Antibody substitutions against a BolA family regulator

The target is a BolA family transcriptional regulator from Pseudomonadota: MNTEQAIRERLSVLHPSAVELRDDSDSHAGHAGHRPGGGSHWQLTIVSEAFRGQPPVARHRMVYEALGDLMKRDIHALQIEAFAPEQL

The starting antibody Fv, numbered sequentially along each chain: VH: QVQLVQSGAEVKKPGASVKVSCKASGYTFTDYPIHWVRQAPGQGLEWMGRIFPNDGGTKYAPRLQDRVTMTRDTSTSTVYMELSSLRSEDTAVYYCARPSGGPRSKNFVWGQGTTVTVSS VL: DVVMTQSPLSLPVTLGQPASISCKSSQSTDQPNKFIILNWFQQRPGQSPRRLIYKASDRISGVPDRFSGSGSGTDFTLKISRVEAEDVGVYYCMQQTPLLITFGQGTRLEIK

In silico complex, binder last:
Amino acid sequence: MNTEQAIRERLSVLHPSAVELRDDSDSHAGHAGHRPGGGSHWQLTIVSEAFRGQPPVARHRMVYEALGDLMKRDIHALQIEAFAPEQL
Amino acid sequence: QVQLVQSGAEVKKPGASVKVSCKASGYTFTDYPIHWVRQAPGQGLEWMGRIFPNDGGTKYAPRLQDRVTMTRDTSTSTVYMELSSLRSEDTAVYYCARPSGGPRSKNFVWGQGTTVTVSS
Amino acid sequence: DVVMTQSPLSLPVTLGQPASISCKSSQSTDQPNKFIILNWFQQRPGQSPRRLIYKASDRISGVPDRFSGSGSGTDFTLKISRVEAEDVGVYYCMQQTPLLITFGQGTRLEIK
Repeated sequence: MNTEQAIRERLSVLHPSAVELRDDSDSHAGHAGHRPGGGSHWQLTIVSEAFRGQPPVARHRMVYEALGDLMKRDIHALQIEAFAPEQL
Repeated sequence: QVQLVQSGAEVKKPGASVKVSCKASGYTFTDYPIHWVRQAPGQGLEWMGRIFPNDGGTKYAPRLQDRVTMTRDTSTSTVYMELSSLRSEDTAVYYCARPSGGPRSKNFVWGQGTTVTVSS
Repeated sequence: DVVMTQSPLSLPVTLGQPASISCKSSQSTDQPNKFIILNWFQQRPGQSPRRLIYKASDRISGVPDRFSGSGSGTDFTLKISRVEAEDVGVYYCMQQTPLLITFGQGTRLEIK
């Protein structure tokens, strides 16, 4: 299972209506922790009813908790845009 | 009430830059992205990009990404759109807009517009 | 690379008669796990745009019920059952994702 597929499986606990992932690793070439060939730096856009009424910090925490140990082993950097449907 | 108030009209020469401000009120500034949309005289609406005030994250239209920069100041609840290397084709009304979706708040709120005129 | 195509681009209508505007998108809104919605906006002369229809068919509060939206996937329609003088303006379809928005070219509605 590749990193993208693992991320999508972990995020399913939030019952998202949308999950968009971009591998952003090439734009961070030369940084500490960068892995050639991608998979280390991600941009996430996620839409879920679970975020309704939650402030941005709580939404980010919910995502980090869902990803769990992927944040320690496979994901070096993660940029999160988390929305409730009412924001779009 | 949600309100977006923009800075006043600008007249610029080709090659200059313009920076338009958009001050938000009536909601939690960091909860929603703000889009910039422009409209040349007699023309349609053109999306320029958007900014998320929470982290300053931006996405720009590919046609403009070399010339547009969007920033925000959370202490004043204000976003800025700067367009550089102005050309006569950049003459337009520039709008900021905040999206809103879902059953309770479906308004897409627009600023009043800022006219930018680029002429020699 | 999303393209939104409206037709007609110019729509002269007799007062009191119906009007219909088509919008076709190069990107379907019916994709699994994606948030892609179709909106309709009205721009009256000299004013900022306002949203009429959210998510293809959901009329915005305060919009008269003579406006209706329909369609799915790539094909969408805005209908005005009986055109009134205040309906003069330009109508835009707009496809929205969390990341970006794309407008159609606009349809100019005029009373003939």

Every binding verdict here, like every structure, comes from a computed prediction rather than a measurement.

1. We begin with heavy p.Tyr32Gln/p.Gly101Tyr. Heavy Tyr32 rests against target Gln87, and heavy Gly101 shares a backbone hydrogen bond with target Glu86. This variant is predicted to leave the antibody less able to bind, so the parent sequence, our best so far, stays unchanged. No reliable bound structure emerges, and either substitution could be responsible.

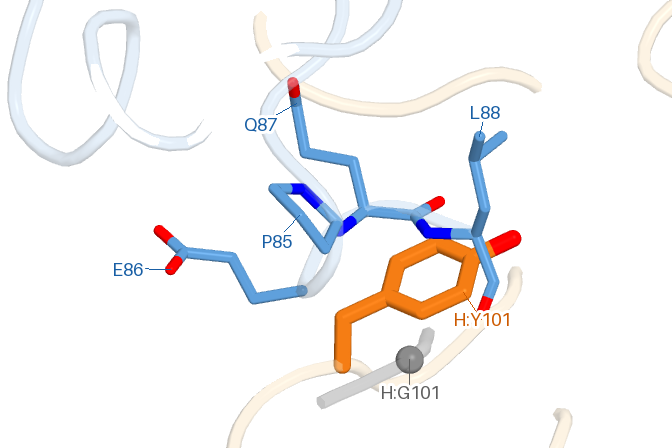
Heavy p.Gly101Tyr is overlaid on the parent's pose, with the old residue gray, the new one orange and target Pro85 to Leu88 blue. Each close-up shows one of several predicted models, with close polar atoms joined by dashes; the description keeps to bonds found in a majority of the models.

2. Next comes heavy p.Thr30Pro with light p.Phe35Pro. Heavy Thr30 has no consistent target contact, while light Phe35 lies against target Val47 and Leu88. Against the parent sequence, this pair is predicted to underperform badly. Its placement is uncertain. Losing an aromatic ring from a hydrophobic patch is a plausible cause, though either proline could also distort its loop.

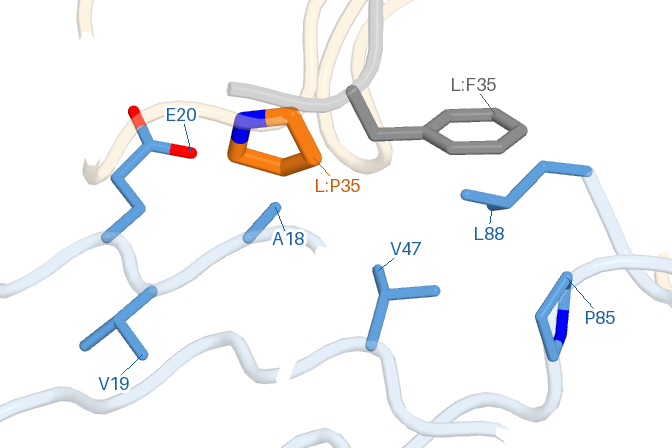
Light p.Phe35Pro is shown with target Val47, Pro85 and Leu88.

3. In light p.Lys34His/p.Gln96Tyr, the original lysine grazes target Ser17, Ala18 and Glu20, and the glutamine just reaches target Leu88. When both substitutions are applied, binding is expected to weaken. With no dependable geometry to inspect, this variant alone cannot separate the lost positive charge from the added bulk.

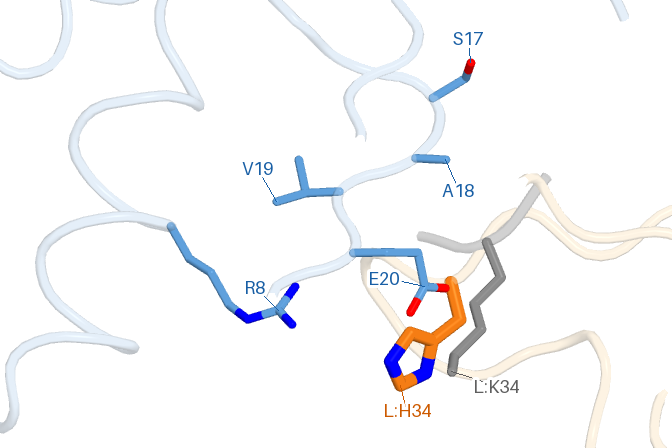
Light p.Lys34His is shown with target Ser17, Ala18 and Glu20.

4. Now take light p.Asn33Gly, at a residue whose backbone hydrogen bonds to the backbone of target Val19. The computed binding verdict is steady, and we keep the parent sequence. Glycine makes the same bond, which suggests that the asparagine side chain contributes little.

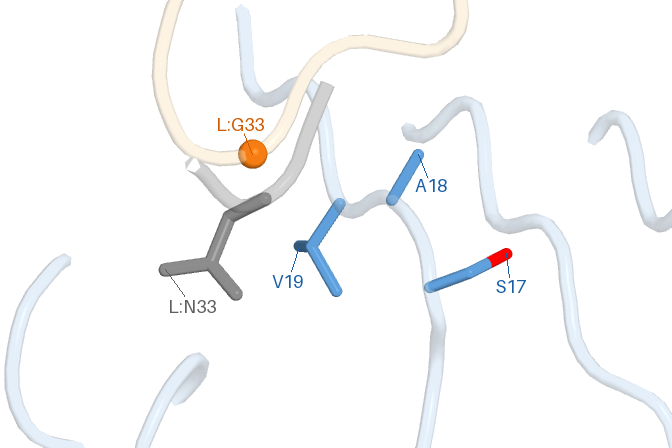
Light p.Asn33Gly appears beside target Ser17, Ala18 and Val19.

5. Heavy p.Gly101Lys comes with light p.Leu99Ala. The glycine has its backbone bond to target Glu86, and the leucine brushes target Thr45 and Glu81. The prediction is no real gain, no real loss. Heavy Lys101 only skims target Glu86, and light Ala99 has no lasting contact, so neither original interaction seems essential.

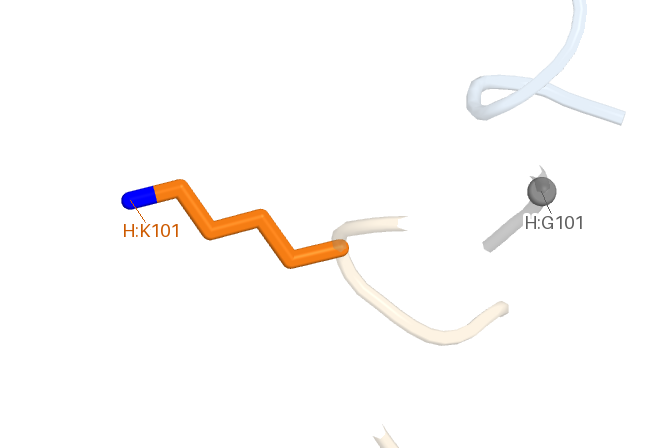
Heavy p.Gly101Lys is shown with the parent overlaid on the new pose and no target residue near enough to draw.

6. Consider heavy p.Arg50Asp with light p.Pro98Lys. Heavy Arg50 forms a salt bridge with target Glu81, and light Pro98 nestles against target Thr45, Phe83 and Leu88. Should both be made, recognition is predicted to deteriorate sharply. The complex cannot be placed reliably, but chemistry offers two suspects: an acid facing another acid, and a charge entering a largely nonpolar patch.

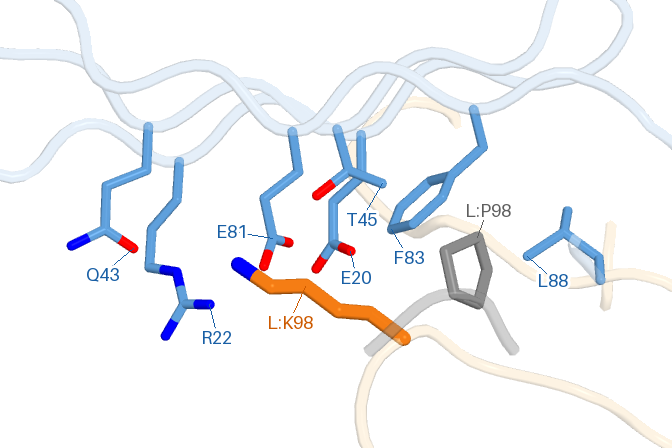
Light p.Pro98Lys is shown with target Thr45, Glu81, Phe83 and Leu88.

7. Light p.Phe35Val changes only the ring that covers target Val47 and Leu88. This variant is expected to leave the antibody less able to bind. Its contacts are unresolved, but valine, although hydrophobic, is probably too short to span the same surface.

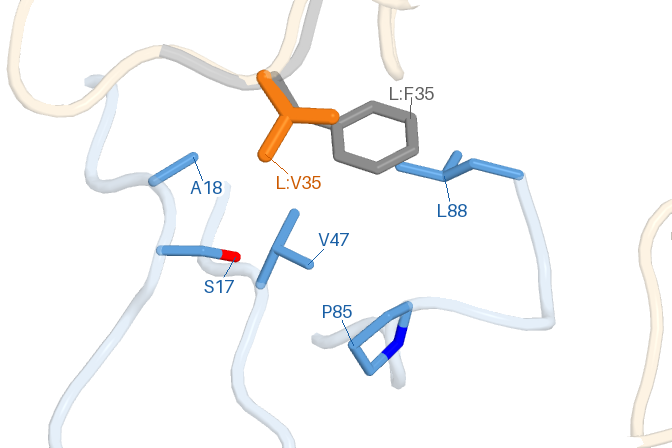
Light p.Phe35Val appears with target Val47, Pro85 and Leu88.

8. Heavy p.Tyr32Leu and light p.Pro98Leu replace the tyrosine against target Gln87 and the proline against target Thr45, Phe83 and Leu88. In the computed ranking, the pair underperforms the parent sequence, and it yields no trustworthy arrangement. Since leucine is nonpolar, shape may matter beyond hydrophobicity at one or both sites.

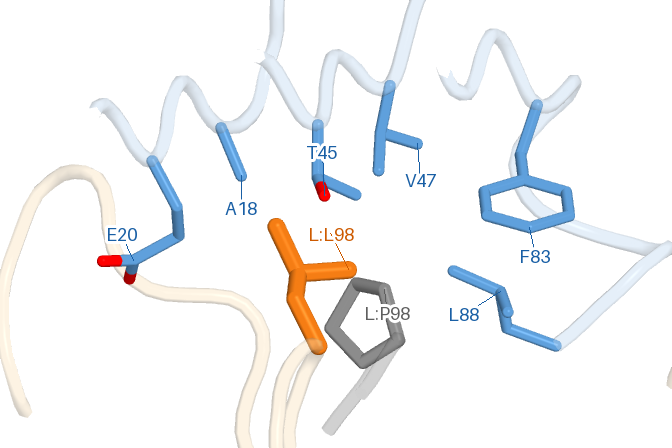
Light p.Pro98Leu is shown with target Thr45, Val47, Phe83 and Leu88.

9. Heavy p.Pro33Glu alters a proline that leans on target Phe83. When it is applied, the hold on the target is predicted to loosen. We have no firm structure, but a charged carboxylate is likely a poor partner for that ring, and the loop may also miss proline's rigidity.

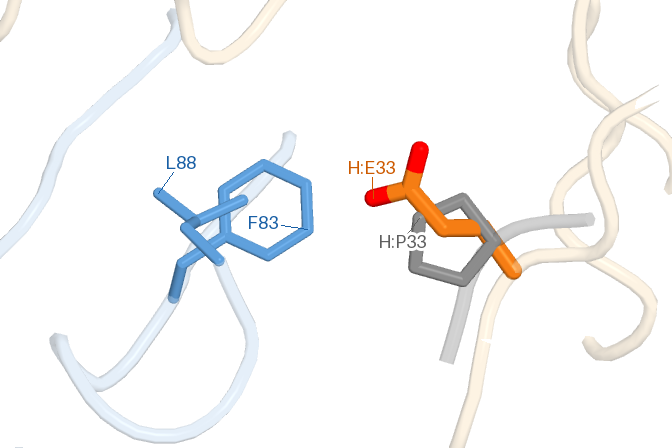
Heavy p.Pro33Glu is overlaid on the parent's pose beside target Phe83 and Leu88.

10. Here light p.Gln96Tyr appears alone, replacing the glutamine at the edge of target Leu88. The predicted verdict is about level. The tyrosine settles against that leucine, and light Lys34 gains a backbone bond to target Ser17 and a salt bridge to target Glu20. Perhaps offsetting this, light Pro98 leaves target Phe83, and heavy Asp55 approaches the similarly charged target Glu81. By inference, the loss in variant 3 involves light p.Lys34His.

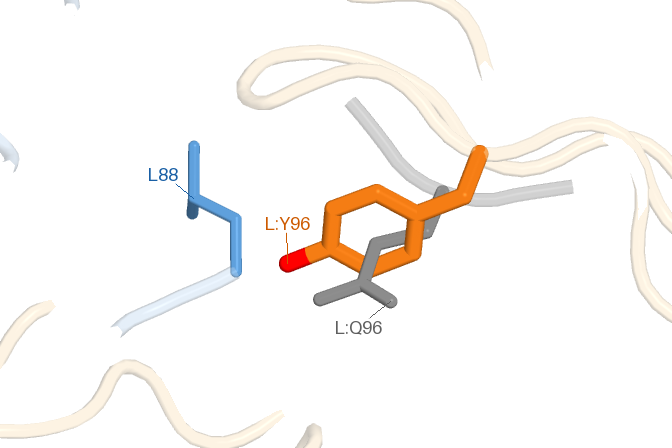
Light p.Gln96Tyr appears beside target Leu88.

11. Heavy p.Arg50Lys/p.Gly102Val changes the arginine paired with target Glu81 and a glycine in glancing contact with target Glu86. This is one to drop, with far worse predicted binding and no settled structure. Lysine keeps the charge but may lack arginine's reach and hydrogen bonding geometry; equally, valine may strain a loop that needs glycine.

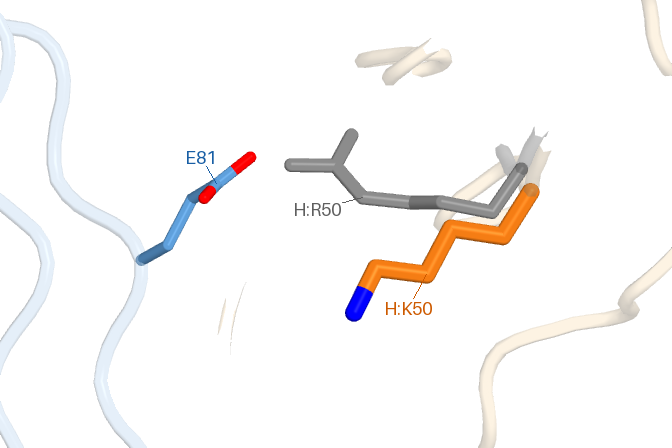
Heavy p.Arg50Lys is overlaid on the parent's pose beside target Glu81.

12. Now heavy p.Ser100Asn joins light p.Phe35Met. The serine grazes target Glu86, and the phenylalanine covers target Val47 and Leu88. Should we make both, recognition is expected to continue much as before. Heavy Asn100 brushes target Leu88, light Met35 and light Pro98 both press on target Val47, and light Leu99 meets target Glu20. A long, flexible, nonpolar side chain apparently can stand in for the ring, at least in this pairing.

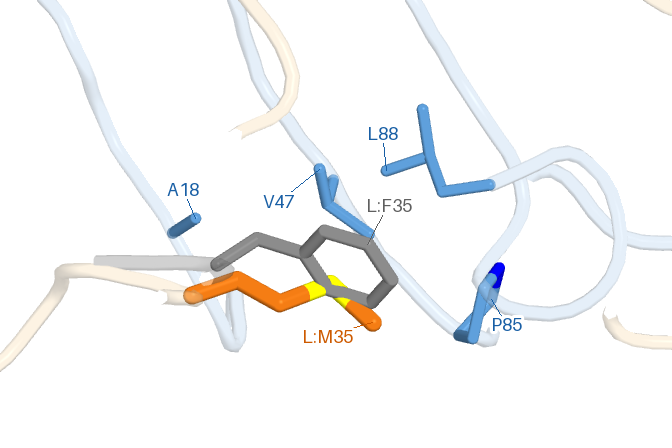
Light p.Phe35Met is shown with target Ala18, Val47, Pro85 and Leu88.

13. Heavy p.Gly57Lys/p.Ser100Lys replaces a glycine without regular target contact and the serine bordering target Glu86. The variant is predicted to leave the antibody about as able to bind. Heavy Lys57 only just reaches target Ile80 and Glu81, and heavy Lys100 finds no stable partner. Neither forms a salt bridge, which may be why the added charges bring nothing.

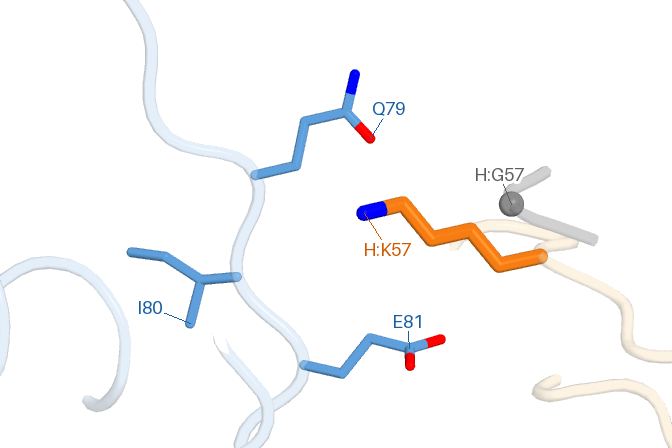
Heavy p.Gly57Lys appears with target Gln79, Ile80 and Glu81.

14. Light p.Asn33Phe/p.Leu99Arg changes the asparagine bonded to target Val19 and the leucine lightly touching target Thr45 and Glu81. Its computed standing roughly matches the parent sequence. Phenylalanine keeps the backbone bond and arginine keeps the marginal contacts, so both positions seem tolerant of very different side chains.

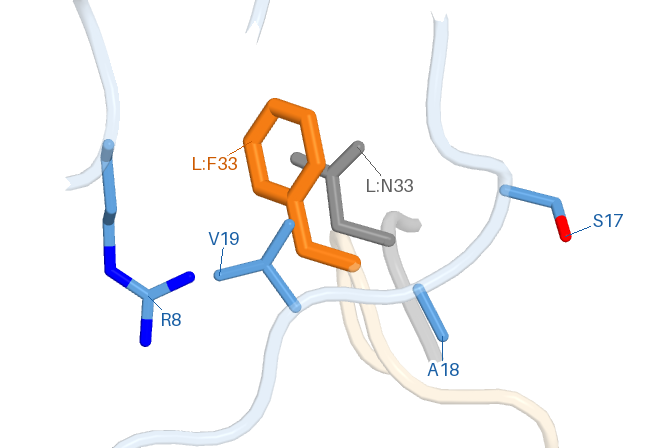
Light p.Asn33Phe is shown with target Arg8, Ser17, Ala18 and Val19.

15. Light p.Phe35Thr again replaces the ring over target Val47 and Leu88. With this applied, binding is expected to weaken greatly, and no clear binding mode emerges. Threonine is about valine's size but polar, so it probably sacrifices both the reach and the hydrophobicity that methionine preserves.

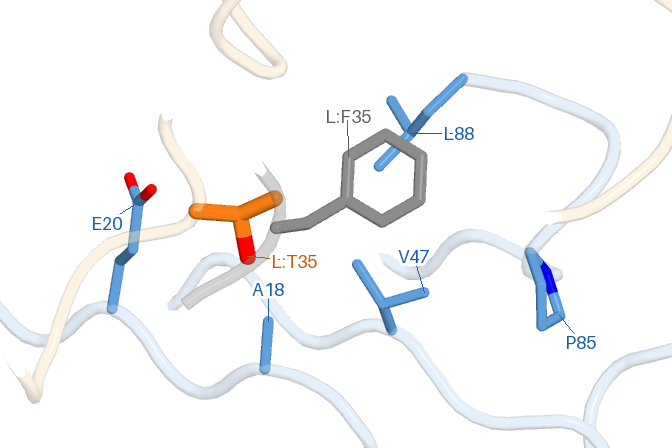
Light p.Phe35Thr appears with target Val47, Pro85 and Leu88.

16. In heavy p.Phe52Asn/p.Asp55Val, the original phenylalanine sits against target Phe83, and the aspartate skims target Ile80. The predicted binding verdict is improved, and this becomes the parent sequence. Heavy Asn52 hydrogen bonds to target Glu81, while heavy Val55 grazes target His60 and Ile80. Light Pro98 trades target Thr45 and Phe83 for Val47, light Leu99 meets target Glu20, and light Asn33 loses its bond to target Val19. The benefit could come from the new hydrogen bond, from removing an acid near target Glu81, or from both.

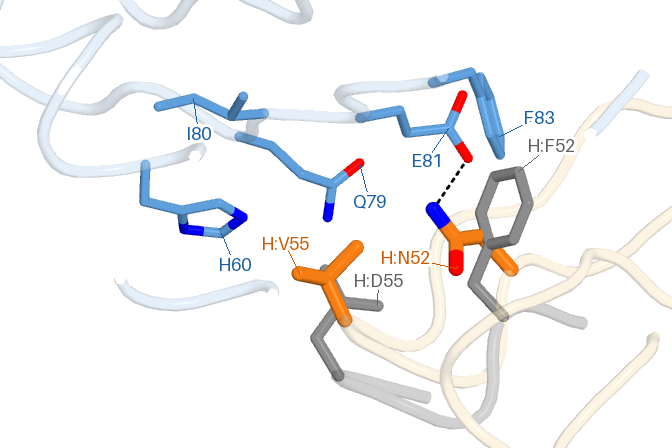
Heavy p.Phe52Asn/p.Asp55Val is shown with target His60, Ile80, Glu81 and Phe83.

17. Heavy p.Gly57Ile adds a side chain where glycine now faintly contacts target Glu81. This is a keeper, with far better predicted binding, and we carry it forward. Heavy Ile57 lies against target Gln43 and Glu81. Its branched hydrocarbon probably fills space along those polar side chains. Lysine makes no such close fit in variant 13, although the surrounding sequence differs there.

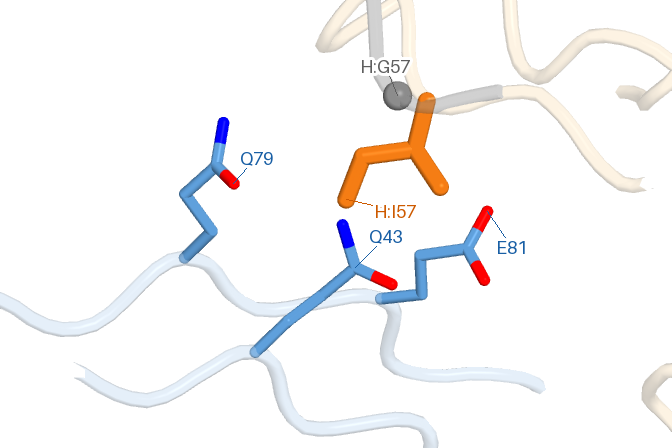
Heavy p.Gly57Ile appears with target Gln43, Gln79 and Glu81.

18. Heavy p.Asp31Ser/p.Asn54Tyr changes an aspartate whose backbone bonds to target Gln87 and an asparagine at the fringe of target Pro56 and His60. Should both be made, recognition is predicted to improve, so both are kept. The heavy Ser31 backbone bonds to target Arg59, and heavy Tyr54 rests on the target helix at Pro56 and His60. Elsewhere, heavy Pro33 meets target Gln87, heavy Arg50 meets target Phe83, and heavy His35 bonds to the backbone of target Leu88. The broad ring plausibly helps by covering the helix, but we cannot credit either substitution alone.

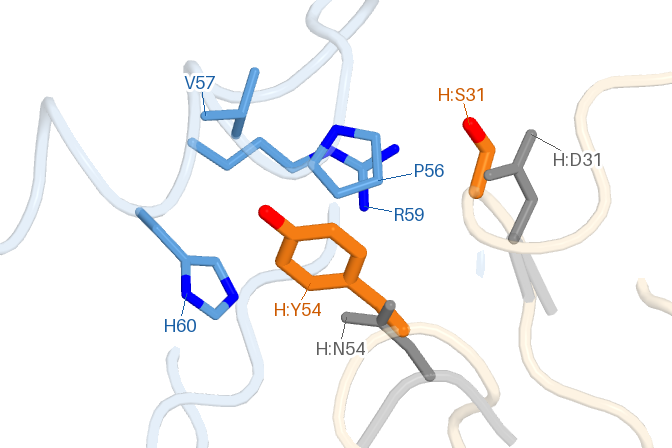
Heavy p.Asp31Ser/p.Asn54Tyr is shown with target Pro56, Val57, Arg59 and His60.

The best design overall carries heavy p.Asp31Ser/p.Phe52Asn/p.Asn54Tyr/p.Asp55Val/p.Gly57Ile and an unchanged light chain. It has a confidently modelled interface and is predicted to bind far better than the start.

Its sequence is: VH: QVQLVQSGAEVKKPGASVKVSCKASGYTFTSYPIHWVRQAPGQGLEWMGRINPYVGITKYAPRLQDRVTMTRDTSTSTVYMELSSLRSEDTAVYYCARPSGGPRSKNFVWGQGTTVTVSS VL: DVVMTQSPLSLPVTLGQPASISCKSSQSTDQPNKFIILNWFQQRPGQSPRRLIYKASDRISGVPDRFSGSGSGTDFTLKISRVEAEDVGVYYCMQQTPLLITFGQGTRLEIK

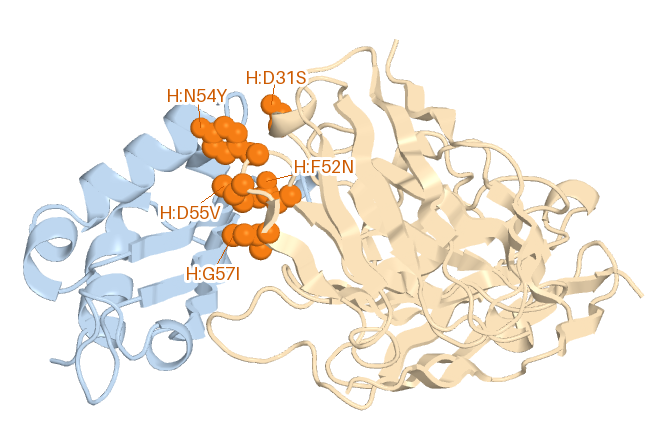
The whole final complex shows the target in pale blue, the antibody in pale orange and the substituted side chains as orange spheres.

So what does this target want? The predictions favor surrounding target Glu81, on its strand, with complementary partners: heavy Arg50 for a salt bridge, heavy Asn52 for a hydrogen bond, and heavy Ile57 for a close fit extending to target Gln43 and Gln79. The favored combination also has an uncharged residue at heavy 55 and an aromatic ring at heavy 54, against the target helix.

Around the target's C-terminal end, the predictions favor keeping heavy Tyr32 and Pro33 against target Gln87, with the proline also on target Phe83, and light Pro98 against target Val47 and Leu88. Light 35 needs a long hydrophobic side chain; its phenylalanine ends up against target Ser17, Pro85 and Leu88. Light Lys34, paired with target Glu20, also seems worth keeping, whereas light 33, light 99 and heavy 100 tolerate change.

The predictions argue against short or polar residues at light 35 and an acid at heavy 33. Less certainly, because those substitutions come only in pairs, they also argue against replacing heavy Tyr32, heavy Arg50 or light Pro98.